# Side-chain replacements in a nanobody against a YwqK family antitoxin

The target is a YwqK family antitoxin from *Corynebacterium alimapuense*, or possibly one domain of it. The site spans several strands and neighbouring loops, mixing hydrophobic and charged side chains. All structures and outcomes here are computed predictions, untested by experiment.

Target sequence: MIIKGDILTHFHSGGETKARGRIVADDPARMVGRWEFFKKAGFLWNIGNFDEDSRKHGDWTRYREDGSVEVAQVFEHGRRIS

Starting nanobody (VHH): QVQLQESGGGLVQAGGSLRLSCAGSGRFSDNYIIAWFRQAPGKEREFVSSIFWDTGSTVYRDSVKGRFTIARDNAANAVYLQMNSLKPEDTAVYYCAAIELYTGLRYWGQGTQVTVSS

Computed backbone of the complex, before any changes:
């Protein structure tokens, strides 16, 4: 994985992007804000936000390889509400 | 949810070595980051090192680079921190953490004391 400033990028074993998003600098494993997750084939699989305590918050969307929505979820501070 | 058990702390002379272990009660997922943190008295908990469970990719705090090595053992469901060339400033309680990549959830161990005497 690579950390540049407060952006963490993690890779699949083949070198393809697996996950990317912001971390808190004094705790580089604390994920905050917008995060993007990619399958090994390269397509965006999941996207959403973490709150300041690294809990899922707001809209979270999972995609099929063709770009259509597979799952749409809404969270409030880690709790799924829809 | 995973429970974590640290071991391997103790008292060691400056320049010495210790190996910390962190064992998970449940199988670590390919989406876990396993990390070591430390906290000295009167100081904030600070990041030491981490390893991605799926690839073995590692990160180190600058002050421990070249002295500490983090490694995984998939069969044992465990992570190790080899600490060489220890200094008095490495004295702290060392905590293992498991962080789920997709959820941000953190699971903490109880900590193990490392004391480096001059």
């Amino acid at each position: 994985m690579i950390i540049k400033g407060d952006i963490l990028t993690h890779f699949h074993s083949g070198g393809e992007t697996k996950a990317r998003g912001r971390i808190v600098a004094d705790d580089p494993a604390r994920m905050v804000g917008r995060w993007e997750f990619f399958k090994k084939a390269g397509f965006l699989w999941n996207i959403g936000n973490f709150d300041e305590d690294s809990r899922k918050h707001g809209d979270w969307t999972r995609y099929r390889e063709d770009g259509s929505v597979e799952v749409a979820q809404v969270f409030e501070h880690g709790r799924r509400i829809s | 949810q995973v429970q974590l058990q640290e071991s391997g702390g103790g008292l060691v002379q400056a320049g010495g070595s210790l190996r910390l272990s962190c064992a998970g009660s449940g199988r670590f997922s390919d989406n876990y980051i396993i990390a070591w943190f430390r906290q000295a008295p009167g100081k904030e908990r600070e990041f030491v090192s981490s390893i991605f469970w799926d690839t073995g990719s590692t990160v180190y705090r600058d002050s421990v680079k070249g002295r500490f090595t983090i490694a995984r053992d998939n069969a044992a469901n465990a992570v190790y921190l080899q600490m060489n060339s220890l200094k008095p400033e490495d004295t702290a309680v060392y905590y293992c953490a498991a962080i789920e990549l997709y959820t941000g959830l953190r699971y903490w161990g109880q900590g193990t004391q490392v004391t480096v005497s001059s």

Both chains are numbered sequentially, without an antibody numbering scheme. The nanobody's CDR2 loop lies against target Met1, His10 and Lys18, while CDR3 reaches target Ala29, Phe37 and Trp45. Framework phenylalanines rest on target Asp27 and Pro28. Each mutant is compared with its parent, the best design up to that point.

## Ser57→Leu

Ser57, in CDR2, hydrogen-bonds to the backbone of target Met1. Replacing it with leucine greatly reduces predicted binding, and no reliable pose emerges. Leucine adds bulk and cannot form that side-chain hydrogen bond, either of which may explain the loss.

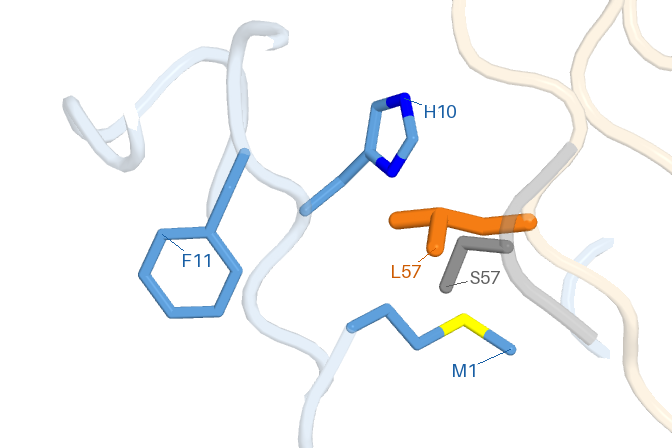
Ser57→Leu beside target Met1, His10 and Phe11, with the old side chain gray, the new one orange and target residues blue. These views use one predicted model apiece and draw its polar contacts as dashes; the text follows the consensus of the predictions, so the two can differ.

## Asp54→Leu, Val59→Leu, Ile99→Tyr and Glu100→Leu

In CDR2, Asp54 hydrogen-bonds to target His10 and forms a salt bridge with Lys18, while Val59 packs against target Met1. In CDR3, Ile99 rests on target Ala29 and Glu100 grazes Met31. Predicted binding is sharply reduced in this mutant, whose placement is uncertain. Losing the aspartate's polar contacts is a plausible cause, but the replacements cannot be separated.

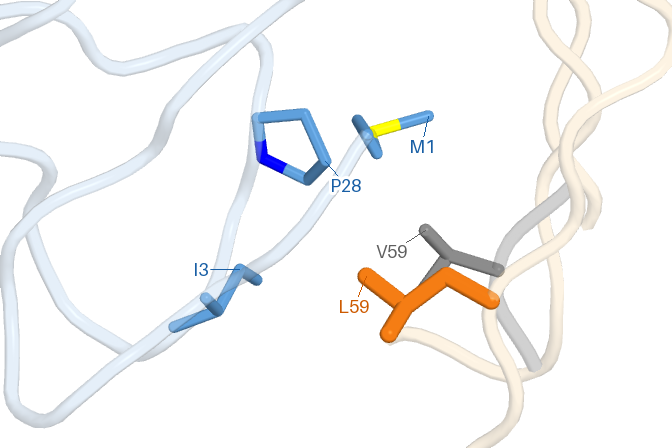
Val59→Leu with target Met1, Ile3 and Pro28.

## Arg106→Ala

Arg106, in CDR3, hydrogen-bonds to the backbone of target Ala29 and lies against the like-charged target Arg30. With alanine here, predicted binding is essentially unchanged, and the starting design remains the parent.

Ala106 makes no lasting contact. Elsewhere, binder Ile33 and Leu101 gain target His10, Phe52 shifts from target Met1 and His10 to Lys18, and Asp54 loses its hydrogen bond. Relief of charge repulsion and the new packing may offset the losses.

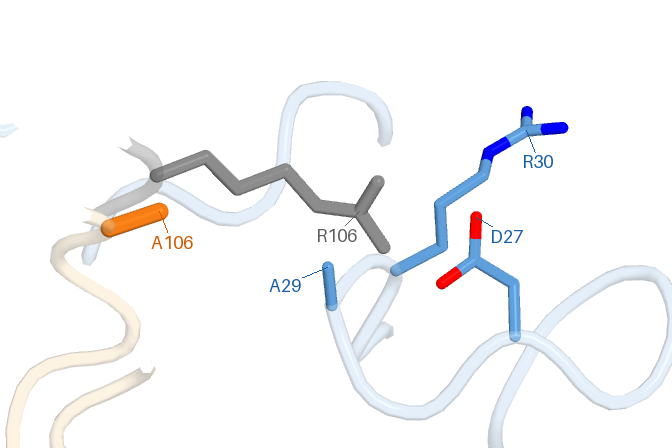
Arg106→Ala with target Asp27, Ala29 and Arg30.

## Asn31→His

Asn31, in CDR1, hydrogen-bonds to target Lys18. Histidine at this position greatly improves predicted binding, and the mutant becomes the parent. His31 only brushes the lysine, so its contacts do not explain the gain; an effect on loop conformation is possible.

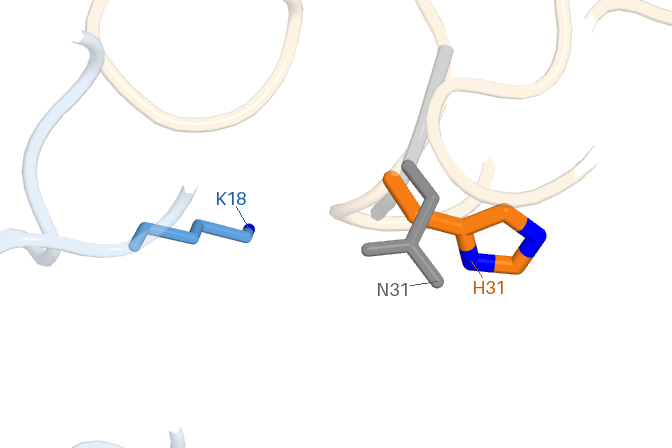
Asn31→His with target Lys18.

## Asp54→Ala

In this parent, Asp54 packs against and hydrogen-bonds to target His10, while pairing with target Lys18. Predicted binding is severely reduced by the alanine, leaving no dependable pose. The carboxylate probably anchors CDR2 by engaging both residues, which neither alanine nor the earlier leucine can do.

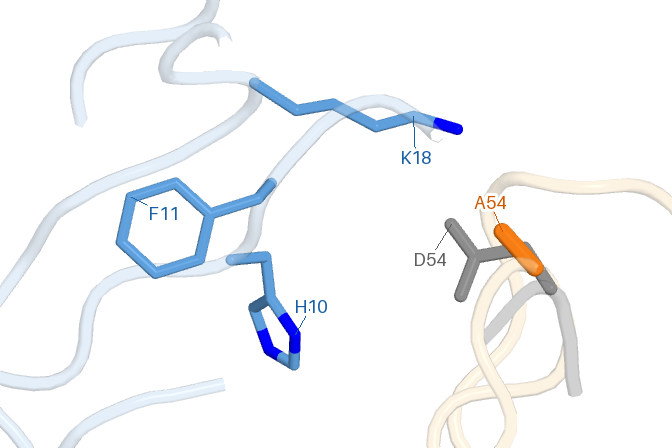
Asp54→Ala with target His10, Phe11 and Lys18.

## Val59→Ser

Val59 now sits against a hydrophobic patch of target Met1, Ile3 and Pro28. The serine mutant shows greatly reduced predicted binding. Ser59 reaches only the proline; binder Ser57 also loses its packing on target Met1, and Arg106 loses a salt bridge that the parent makes with target Asp27. A small polar side chain apparently covers this patch poorly.

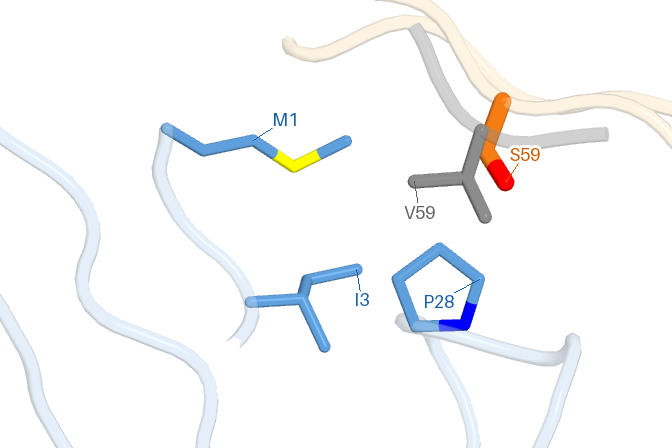
Val59→Ser with target Met1, Ile3 and Pro28.

## Ile99→Glu

Ile99 makes only glancing contact with target Ala29 and Met31. On replacement with glutamate, predicted binding is markedly reduced and the complex cannot be modelled reliably. Such light contacts hardly account for this. A charge may be costly in these nonpolar surroundings, or isoleucine may support the shape of CDR3.

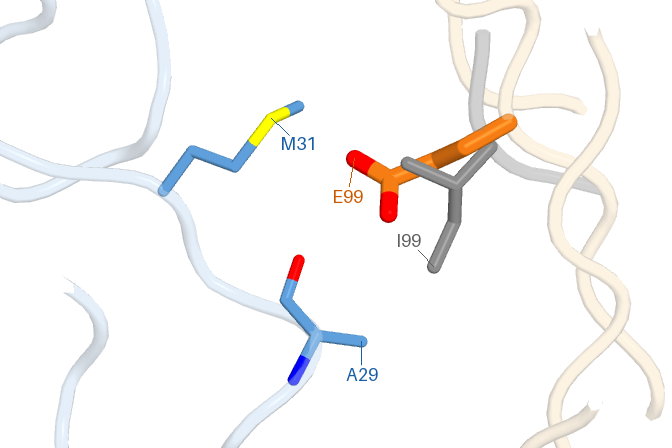
Ile99→Glu, laid onto the parent's pose, with target Ala29 and Met31.

## Phe52→Met, Ser57→Ile, Tyr102→Glu and Thr103→Val

In CDR2, Phe52 packs against target Met1, Leu8 and His10, and Ser57 touches Met1 and bonds to its backbone. In CDR3, Tyr102 lies on target Phe37 and Trp45, and Thr103 on Lys56. Together the replacements greatly reduce predicted binding and give no trustworthy pose. Loss of aromatic packing in both loops could be responsible, although no single replacement can be blamed.

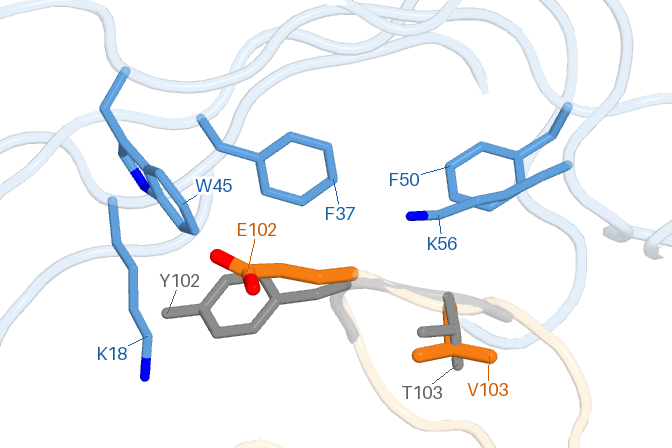
Tyr102→Glu and Thr103→Val with target Lys18, Phe37, Trp45, Phe50 and Lys56.

## Phe52→Gly

This mutant removes only the Phe52 side chain, which spans target Met1, Leu8 and His10. Predicted binding is heavily reduced, and the nanobody finds no well-defined position. Glycine presumably leaves a gap and makes CDR2 more flexible.

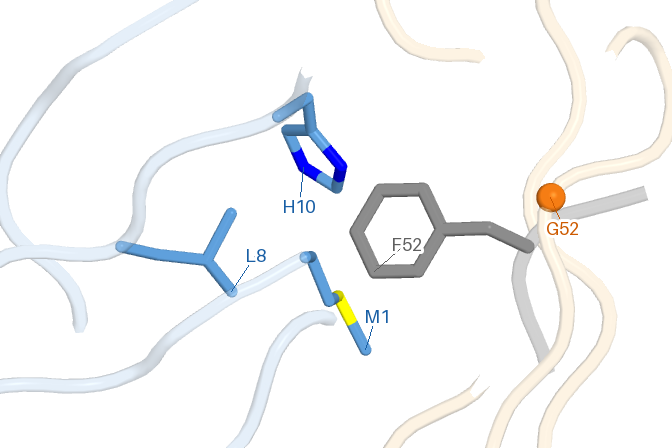
Phe52→Gly with target Met1, Leu8 and His10.

## Phe52→Ile

Isoleucine offers a branched hydrophobic side chain in place of the ring on target Met1, Leu8 and His10. The result is greatly reduced predicted binding, again without a credible pose. Hydrophobicity alone seems insufficient, suggesting that the ring's reach and flat face matter.

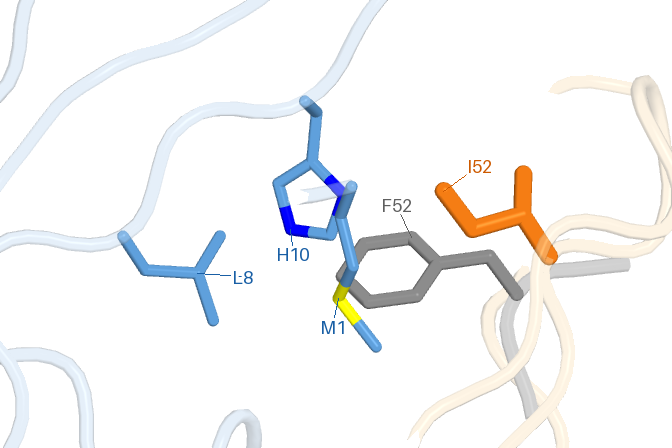
Phe52→Ile with target Met1, Leu8 and His10.

## Phe52→Val, Tyr102→Leu, Thr103→Gly and Gly104→Leu

Here Phe52 changes along with Tyr102, which contacts target Phe37 and Trp45, Thr103, which contacts target Lys56, and Gly104, which skims target Met31, Phe50 and Ser54. Predicted binding is steeply reduced, and the pose is unresolved. Given the other mutants at position 52, valine might suffice to cause this, so little can be concluded about CDR3.

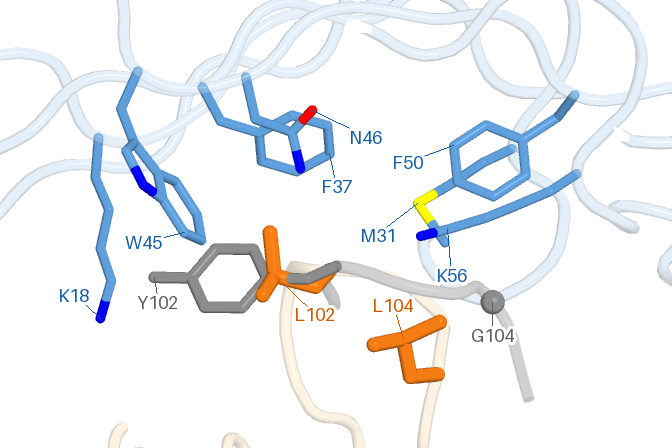
Tyr102→Leu and Gly104→Leu with target Lys18, Met31, Phe37, Trp45, Asn46, Phe50 and Lys56.

## Thr103→Tyr

Thr103 rests against target Lys56. Tyrosine here greatly reduces predicted binding, and no convincing complex results. The ring may be too large for the space beside the lysine, or may disturb the loop carrying binder Tyr102.

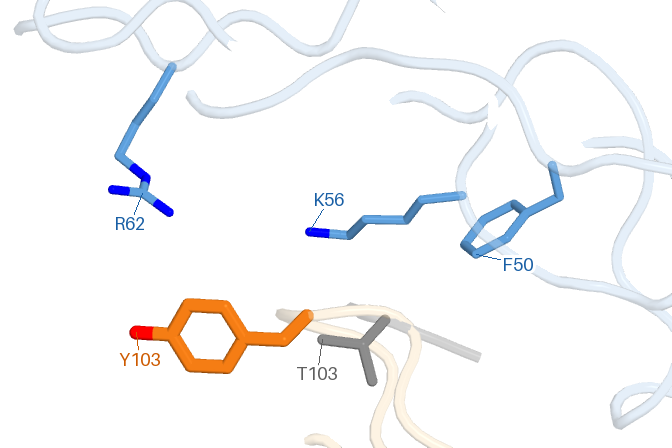
Thr103→Tyr with target Phe50, Lys56 and Arg62.

## Val59→Ile

This replacement adds a carbon to the valine lying on target Met1, Ile3 and Pro28. Predicted binding is improved, and the mutant takes over as parent, retaining His31. Ile59 touches the same residues, probably filling the patch more fully while keeping valine's β-branching. The earlier leucine came with other replacements and does not show whether that branching is necessary.

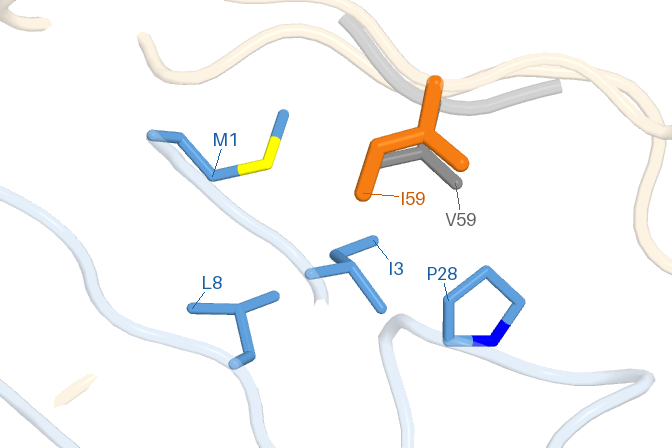
Val59→Ile with target Met1, Ile3, Leu8 and Pro28.

## Ser57→Asp, Thr58→Asp, Leu101→Met and Leu105→Glu

In this parent's CDR2, Ser57 packs against target Met1 and Thr58 grazes it. In CDR3, Leu101 contacts target Ala19 and Phe37, while Leu105 has no persistent partner. The combination improves predicted binding, and all four replacements pass into the new parent.

Asp57 keeps the packing and adds a hydrogen bond to the target Met1 backbone, and Met101 lies on target His10 and Met31 instead of leucine's partners. Asp58 and Glu105 remain peripheral. The hydrogen bond, methionine's flexible reach or the added negative charge could each contribute, but none is isolated.

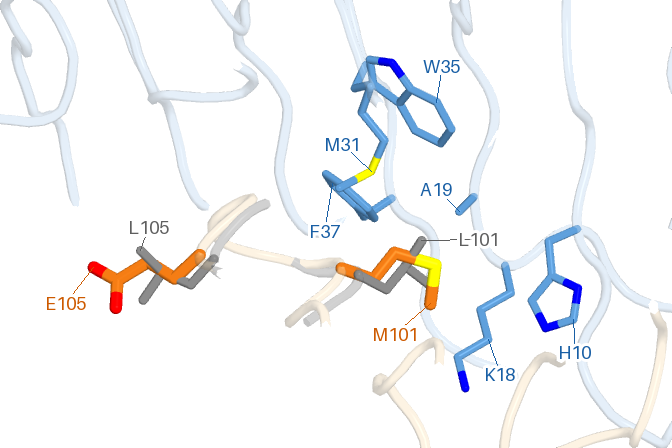
Leu101→Met and Leu105→Glu with target His10, Lys18, Ala19, Met31, Trp35 and Phe37.

## Arg106→Lys

Arg106 now forms a salt bridge with target Asp27 and bonds to the Ala29 backbone, still close to target Arg30. With lysine, predicted binding is reduced, so the arginine stays.

Lys106 keeps the backbone bond and packs on target Ala29, but lacks the salt bridge. Binder Ile33 and Phe37 gain target Pro28 and Ala29, respectively, while Met101 loses target His10 and Met31. Arginine may matter once it pairs with target Asp27, which would explain why alanine is tolerated in the starting design, where that pairing is absent.

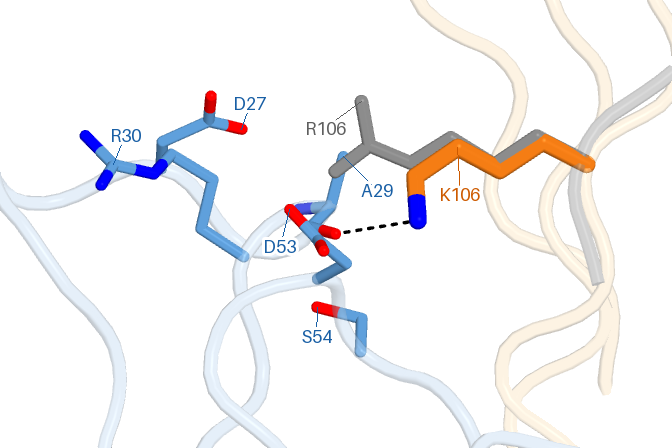
Arg106→Lys with target Asp27, Ala29, Arg30, Asp53 and Ser54.

## Asp57→Asn, Asp58→Thr, Thr103→Phe and Gly104→Asp

Asp57 bonds to and packs against target Met1, which Asp58 only brushes. Thr103 contacts target Lys56, and Gly104 lightly meets target Met31, Phe50 and Ser54. Predicted binding is greatly reduced, with no settled pose. A ring at 103 recalls the tyrosine mutant, though the other replacements may share responsibility.

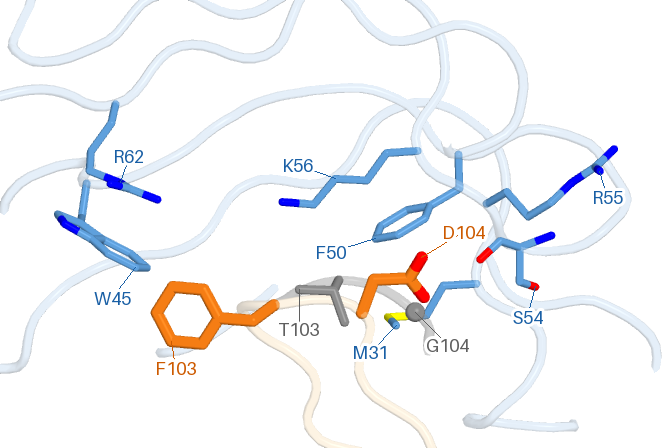
Gly104→Asp and Thr103→Phe with target Met31, Trp45, Phe50, Ser54, Arg55, Lys56 and Arg62.

## The resulting design and its interface

The best design carries Asn31→His, Ser57→Asp, Thr58→Asp, Val59→Ile, Leu101→Met and Leu105→Glu. Its interface is modelled with confidence, and predicted binding is greatly improved over the start.

Final sequence: QVQLQESGGGLVQAGGSLRLSCAGSGRFSDHYIIAWFRQAPGKEREFVSSIFWDTGDDIYRDSVKGRFTIARDNAANAVYLQMNSLKPEDTAVYYCAAIEMYTGERYWGQGTQVTVSS

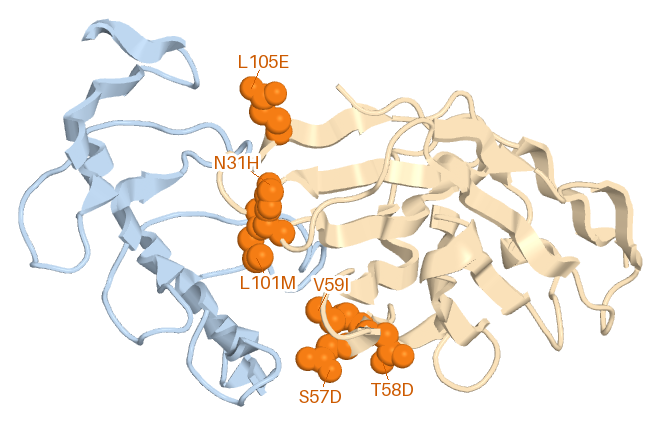
The whole final complex, with the target pale blue, the nanobody pale orange and side chains differing from the start as orange spheres.

The predictions favor an interface anchored by CDR2: phenylalanine at 52 against target Met1, Leu8 and His10; aspartate at 54 engaging target His10 and Lys18; and isoleucine at 59 on target Met1, Ile3 and Pro28. Position 57 suits serine or aspartate, which can bond to the target Met1 backbone. In CDR1, histidine is preferred to asparagine at 31, for reasons that remain unclear.

In CDR3, they favor compact threonine at 103 beside target Lys56, and arginine at 106 when it reaches target Asp27. Met101 on target His10 and Met31, Tyr102 on target Phe37 and Trp45, and the framework phenylalanines over target Asp27 to Ala29 complete the interface, although none is tested alone. The predictions argue against removing the ring at 52 or the carboxylate at 54, and against leucine at 57, serine at 59, glutamate at 99 or a bulky aromatic at 103.